Mutants of a minibinder against hepatitis A virus cellular receptor 1

The target was the Ig-like V-type domain of human hepatitis A virus cellular receptor 1.

Target sequence: SVKVGGEAGPSVTLPCHYSGAVTSMCWNRGSCSLFTCQNGIVWTNGTHVTYRKDTRYKLLGDLSRRDVSLTIENTAVSDSGVYCCRVEHRGWFNDMKITVS

Starting binder sequence: MKKISKKSKKELLKLLKKWYSSIEKGESKSKIKKVTQQITNHKEFDNASENFREFVRNAGGAAIKLLGSGKYKKMVKELKKEYPPMLKEFLNQ

Co-folded model of the target and the binder:
């Protein structure tokens, strides 16, 4: 998981890089949980963003280069807190590998 | 996010209850796999939220991988924590 400081500013980037093949990943507002992102704010299928809760949440890195760093634009004090980058390399259903940062 | 028909919601809910029960009881790997596939192969599964889809895939897969191991009870403990909020989200969608 990654903590975000409480200071308001124009944008903040939370780093997350992974290695290997990925079936999905999500950014969670809050700590990671075992099976999913229960408060997921961004989801990808490994190649494309499939969900964003708010347009201020952007993945500006090159997804093909495994950069899923989260940029939060126009940050406010309410954006303070814990964020989790959850990466699913192969699903539990077929094979299991979970990376939590 | 696309809406799921009321009929499909009822079908998926029935399957989800059967699925959860089979994992909680530690039924056979083949039974857990079969009911998990009934959910993931459902015609409207892809219309469900990312939370729902990942939950079913990951918890079903974890159950299949861990059944009979010393880690199964801990996995079920985590399932019991995550299932109620996932179910509430599903019913409200």
């Amino acid at each position: 998981s990654v903590k975000v400081g409480g200071e308001a500013g124009p944008s903040v980037t939370l780093p997350c890089h992974y290695s290997g093949a990925v079936t999905s990943m999500c950014w969670n507002r809050g700590s990671c949980s075992l099976f999913t992102c229960q408060n997921g704010i961004v989801w990808t299928n490994g190649t494309h963003v499939t969900y964003r809760k708010d347009t201020r949440y952007k993945l500006l890195g090159d997804l093909s280069r495994r950069d899923v760093s989260l940029t939060i634009e126009n940050t406010a004090v309410s954006d303070s807190g814990v964020y989790c980058c959850r990466v699913e390399h192969r699903g539990w259903f077929n094979d299991m590998k979970i990376t939590v940062s | 996010m696309k809406k799921i028909s009321k009929k499909s919601k009822k079908e998926l809910l029935k399957l989800l209850k059967k699925w959860y029960s089979s994992i909680e009881k530690g039924e056979s790997k083949s039974k857990i796999k079969k009911v998990t596939q009934q959910i993931t192969n459902h015609k409207e599964f892809d219309n469900a939220s990312e939370n729902f889809r990942e939950f079913v895939r990951n918890a079903g897969g974890a159950a299949i991988k861990l059944l009979g191991s010393g880690k199964y009870k801990k996995m079920v403990k985590e399932l019991k924590k995550e299932y109620p909020p996932m179910l509430k989200e599903f019913l409200n969608q």

All structures and binding outcomes described here were predicted by computation, not measured.

The first mutant, N58G in binder helix 3, was predicted to impair binding relative to the starting design. The asparagine had rested against target F35 and hydrogen-bonded to both the F35 backbone and target E88. With glycine, no reliable bound arrangement emerged. Glycine has no side chain to make these bonds and tends to loosen a helix, either of which could account for the result.

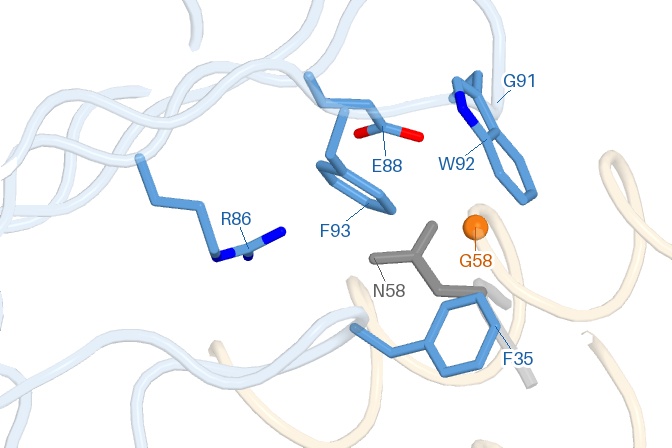
N58G is shown near target F35, E88 and F93, with the old side chain gray, the new residue orange and the target's residues blue. Only one of the repeated predictions is pictured each time, with dashes for its possible hydrogen bonds; the text counts only contacts that most of the models share.

The double mutation A62F/K65H, further along helix 3, had a negative predicted effect. Binder A62 had lain against target W92, while binder K65 only grazed target W92 and D95. The mutant could not be placed on the target with confidence. A phenyl ring may have been too large for the alanine's space, but the two mutations were not tested separately.

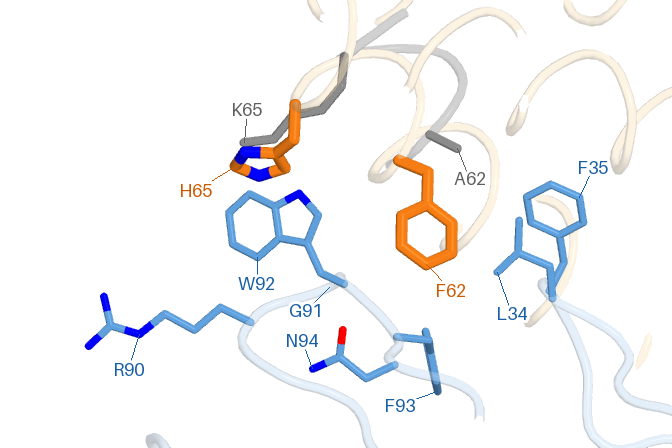
A62F/K65H is shown with target L34, F35, W92 and F93.

M86V, in helix 4, was predicted to improve binding and was carried forward. The methionine had made no consistent contact with the target, whereas valine lightly brushed target T36 and Q38. Elsewhere, binder A62 lost its contact with target W92. These small changes do not readily explain the gain.

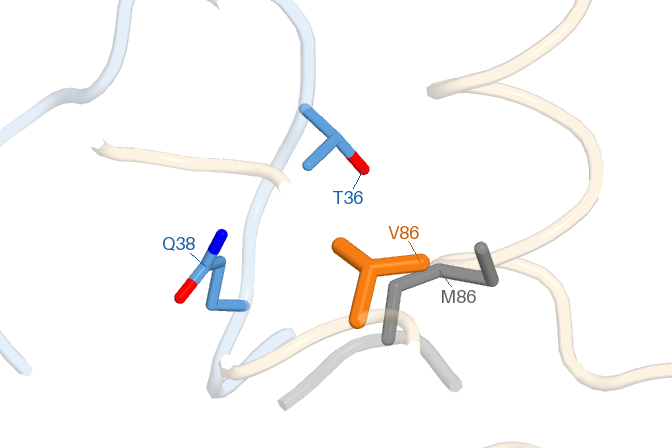
M86V is shown beside target T36 and Q38.

On this new background, F55L in helix 3 was predicted to be deleterious. Leucine sat against target F35 and T36, as phenylalanine had. Around it, binder E50 and N51 lost hydrogen bonds to target T50 and T36, respectively, although N51 gained one to the backbone of target C37 and binder R57 formed a salt bridge with target E88. The larger, flat ring probably fitted this target loop better than a branched aliphatic side chain.

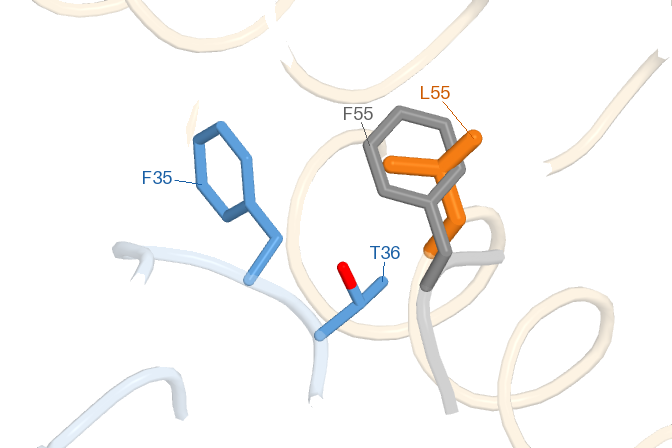
F55L is shown against target F35 and T36.

For E54I, also in helix 3, the predicted effect was positive, and the mutation joined M86V in the best design so far. Glutamate had hydrogen-bonded to target S24 and touched target W43. Isoleucine gave up that bond but made contact with target T36, W43 and E88, while binder T36 and Q37 settled against target W92. In the starting design the glutamate had lain close to target E88, so the gain plausibly combined added nonpolar contact with relief of repulsion between two negative charges.

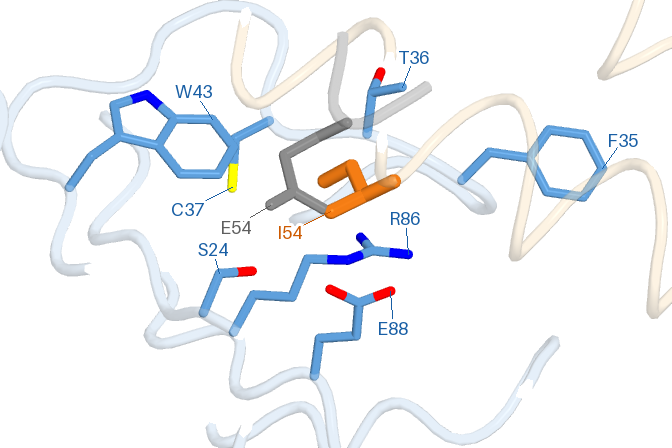
E54I is shown among target S24, T36, W43 and E88.

F55S was predicted to impair binding severely. The phenylalanine had covered target F35 and T36, and the serine mutant yielded no dependable model of the complex. Together with the milder loss for leucine, this suggested that binder position 55 needed a large hydrophobic surface, which leucine supplied in part and serine hardly at all.

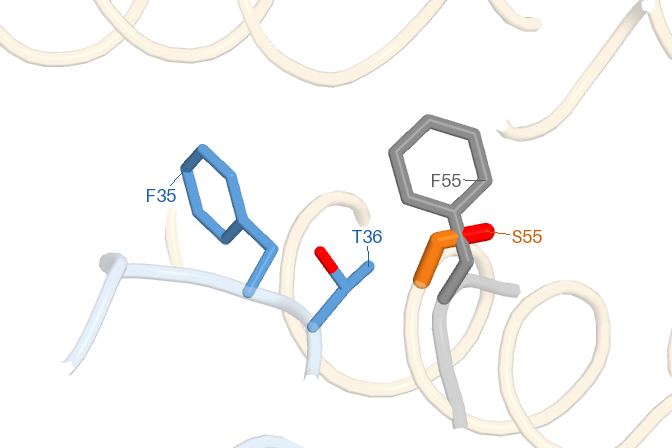
F55S is shown next to target F35 and T36.

The mutant K65R/E78L, altered in helices 3 and 4, had a strongly negative predicted effect. Lysine had leaned on target F93, which arginine only skimmed, while leucine kept the glutamate's contact with target L34. A hydrogen bond between the backbones of binder R57 and target F93 also disappeared. A looser hold on that loop may have contributed, though the loss could not be assigned to either mutation alone.

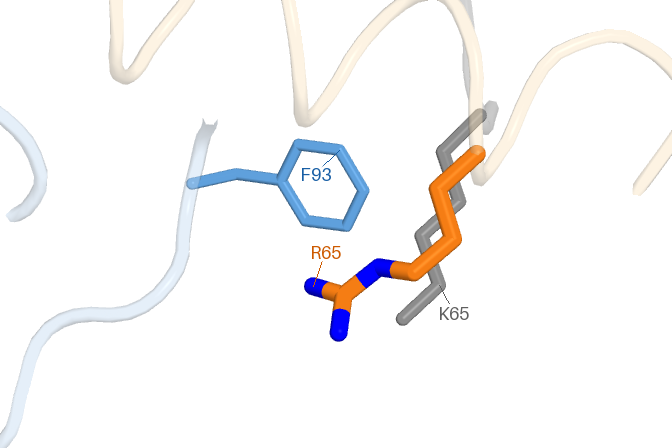
K65R is shown with target F93.

I54N was predicted to be deleterious. Where isoleucine had fitted against target T36, W43 and E88, asparagine made only glancing contacts with target S24, F35, W43, R86 and E88. Binder T36, Q37 and R57 also drew away from target W92. Because asparagine is uncharged too, the comparison suggested that the isoleucine's nonpolar bulk mattered in its own right.

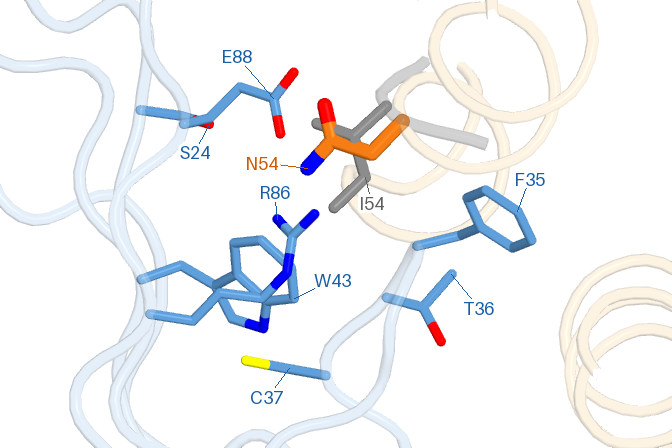
I54N is shown amid target S24, T36, W43, R86 and E88.

The helix 3 mutation E50F was predicted to be neutral and was not kept. Glutamate had touched target W43 and hydrogen-bonded to target T50. Phenylalanine spread across target S24, M25, C26, W43 and E88, and salt bridges appeared from binder D46 to target R90 and from binder R53 to target E88. However, binder I54, K65 and E82 lost packing against target W43, F93 and S33, respectively, so gains and losses may have cancelled.

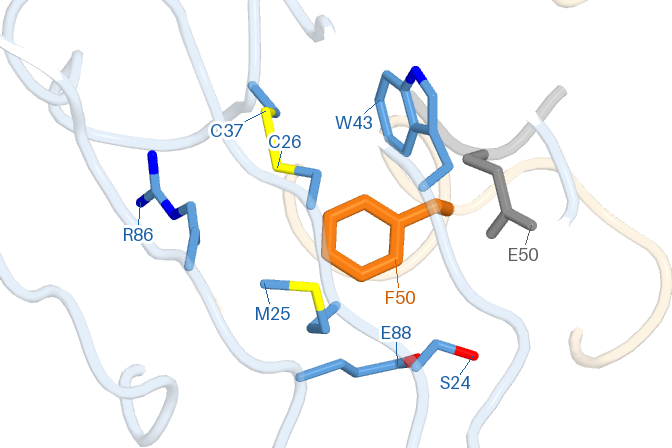
E50F is shown facing target S24, M25, C26, W43 and E88.

E82M, in helix 4, was predicted to be highly deleterious. The glutamate had hydrogen-bonded to target S33 and T36 and to the backbone of target L34, F35 and T36, besides lying against S33 and F35. With methionine, the binder had no well-defined position on the target. A carboxylate can accept several hydrogen bonds from a loop at once, and methionine's inability to do so probably removed an anchor of the interface.

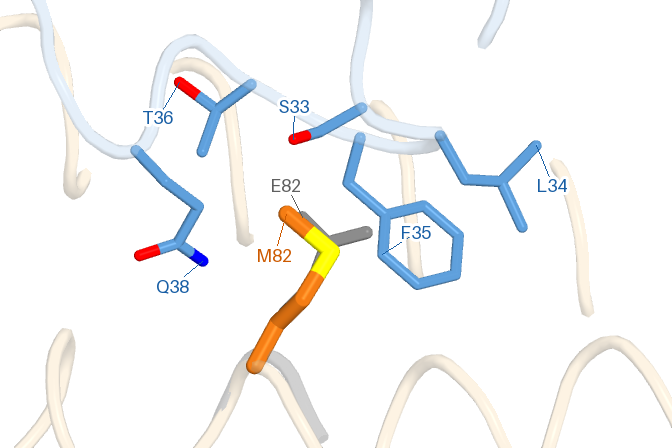
E82M is shown alongside target S33, L34, F35 and T36.

The predicted effect of N58L was negative. In the best design so far, the asparagine contacted target F35 and F93 and hydrogen-bonded to the F35 backbone and to target D95. Leucine retained only the packing against F35, and binder R57 lost its backbone bond to target F93. Since leucine is of roughly similar size, this result, like that for glycine, pointed to the amide as a link between two target loops.

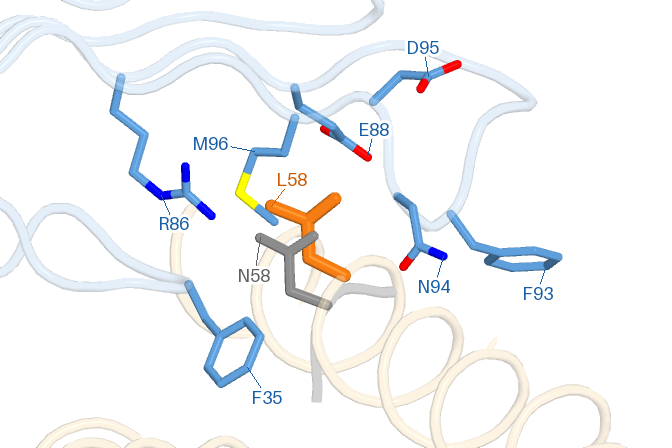
N58L is shown with target F35, F93 and D95.

E50Q was predicted to leave binding essentially unchanged and was not carried forward. Glutamine preserved the contact with target W43 and the hydrogen bond to target T50, and added a bond to the backbone of target T44. As with phenylalanine, a negative charge at binder position 50 appeared dispensable.

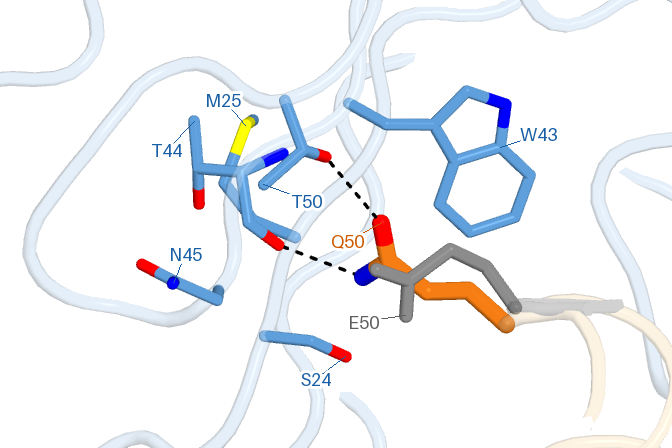
E50Q is shown near target W43, T44 and T50.

T36F, in binder helix 2, was predicted to impair binding. Both threonine and phenylalanine rested on target W92, so the larger side chain found no new partner. Binder L79 gained contact with target F35, but the backbone bond between binder R57 and target F93 was lost. The added bulk may have displaced the target loop carrying W92 and F93.

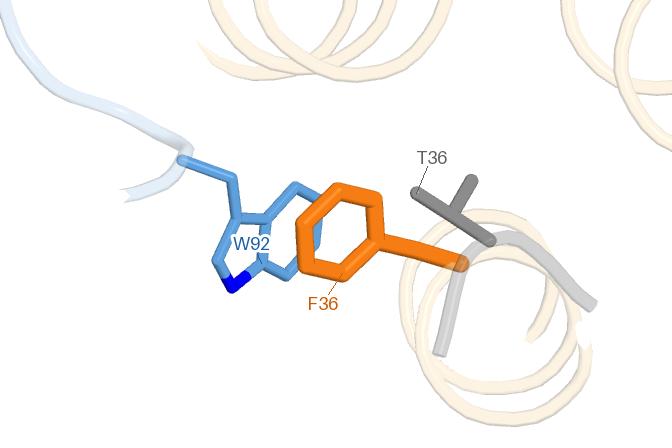
The binder mutation T36F is shown beside target W92.

T40M/E50M, spanning helices 2 and 3, was predicted to be beneficial, and both mutations entered the best design so far. Binder M40 lay against target W92, which threonine had scarcely reached. Binder M50 gave up the hydrogen bond to target T50 but covered target S24, M25, C26 and W43. Nearby, binder N51 gained contact with target C37, and binder R53 hydrogen-bonded to target S24 and rested on target E88. Flexible, nonpolar methionines plausibly adapted well to both patches, but neither was tested alone, and similar contacts had brought E50F no benefit.

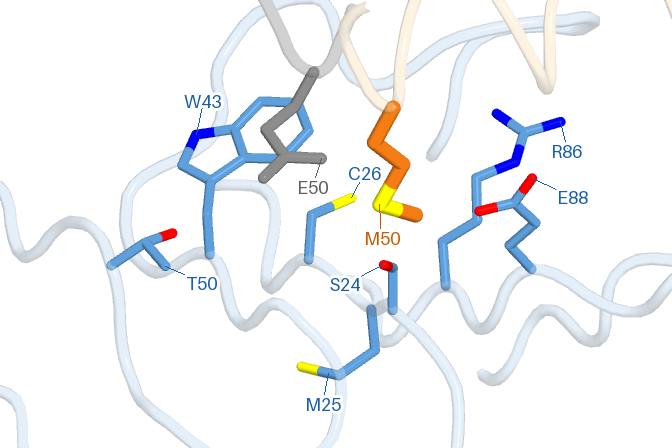
E50M is shown against target S24, M25, C26 and W43.

For I54M/P85L, the predicted effect was strongly negative. Methionine reached target W43, R86 and E88 but lacked the isoleucine's contact with target T36. In helix 4, leucine pressed against target Q38, which proline had only brushed. The newly gained contacts of binder N51 and R53 were lost. The longer side chain at position 54 may have disturbed these neighbours, or replacing the proline may have reshaped helix 4.

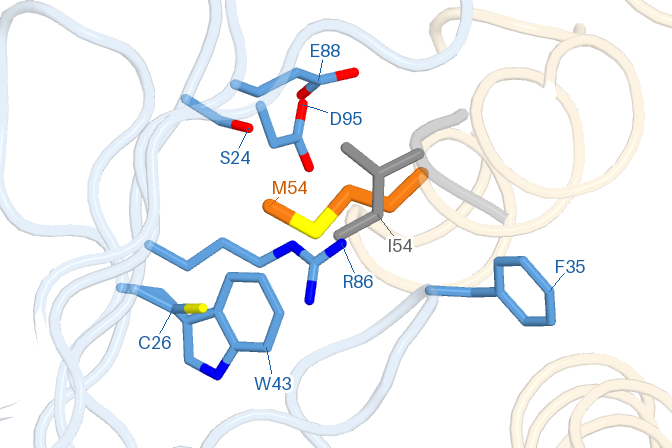
I54M is shown among target S24, W43, R86 and E88.

N58W/E82N was predicted to impair binding greatly. Tryptophan touched target L34, F35, F93, D95 and K97 and kept a hydrogen bond to D95, but not the one to the F35 backbone. The shorter, uncharged asparagine at binder position 82 engaged only target T36, without the glutamate's backbone bonds. Broader contact apparently did not compensate for the missing hydrogen bonds, although each mutation's share was unknown.

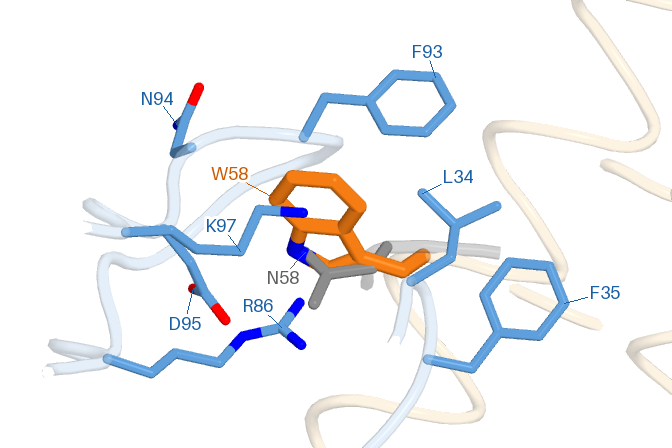
N58W is shown with target L34, F35, F93, D95 and K97.

The helix 3 mutant R53H/G61Y was predicted to be strongly deleterious. Arginine had formed a salt bridge with target E88 and a hydrogen bond to target S24, whereas the shorter, mostly uncharged histidine made no lasting contact. Tyrosine lay against target W92 and F93, which glycine had barely approached, but binder Q37 parted from target W92 and binder M50 from target S24 and M25. The lost charge pair, crowding by tyrosine, or both could have been responsible.

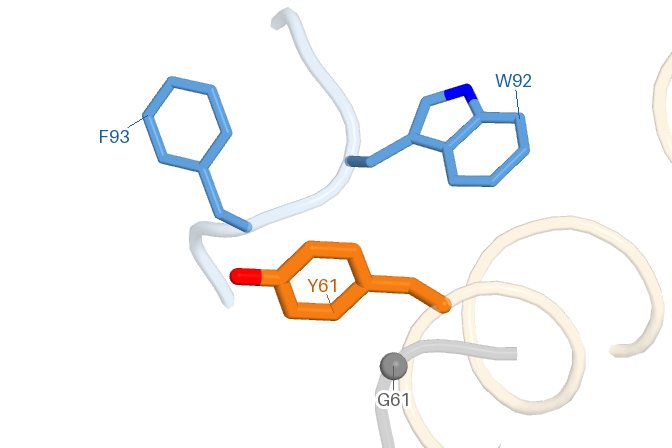
G61Y is shown next to target W92 and F93.

The best design overall carried T40M/E50M/E54I/M86V. Together these mutations were predicted to improve binding greatly over the starting design, and the interface was modelled with confidence.

Final binder sequence: MKKISKKSKKELLKLLKKWYSSIEKGESKSKIKKVTQQIMNHKEFDNASMNFRIFVRNAGGAAIKLLGSGKYKKMVKELKKEYPPVLKEFLNQ

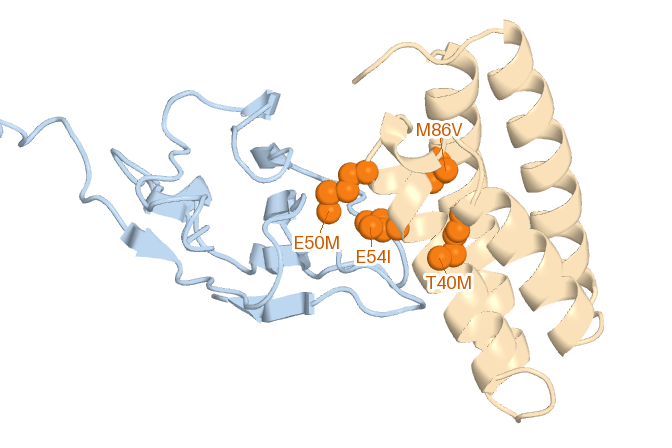
The whole final complex is shown with the target pale blue, the binder pale orange and the side chains of T40M/E50M/E54I/M86V as orange spheres.

The predictions favored a binder that held the target loop from S33 to T36 by both its backbone and its side chains. This called for a glutamate at binder position 82 to accept several hydrogen bonds, an asparagine at 58 to link target F35 and D95, and an aromatic ring at 55 against target F35 and T36. Near target E88, they preferred nonpolar isoleucine at binder position 54 to glutamate or asparagine, and in the final complex binder R53 and R57 supplied the opposite charge. Binder position 50 tolerated varied side chains, methionines at 40 and 50 were favored as a pair, and valine was favored at 86 for no evident reason. Target W92 was met by binder K33, T36, Q37, M40 and I64, none of them aromatic.

The predictions disfavored shrinking binder F55 or replacing the hydrogen-bonding groups of binder N58 and E82. They also disfavored every mutant that put an aromatic ring near target W92, at binder position 36, 61 or 62, although only the ring at 36 was tested alone.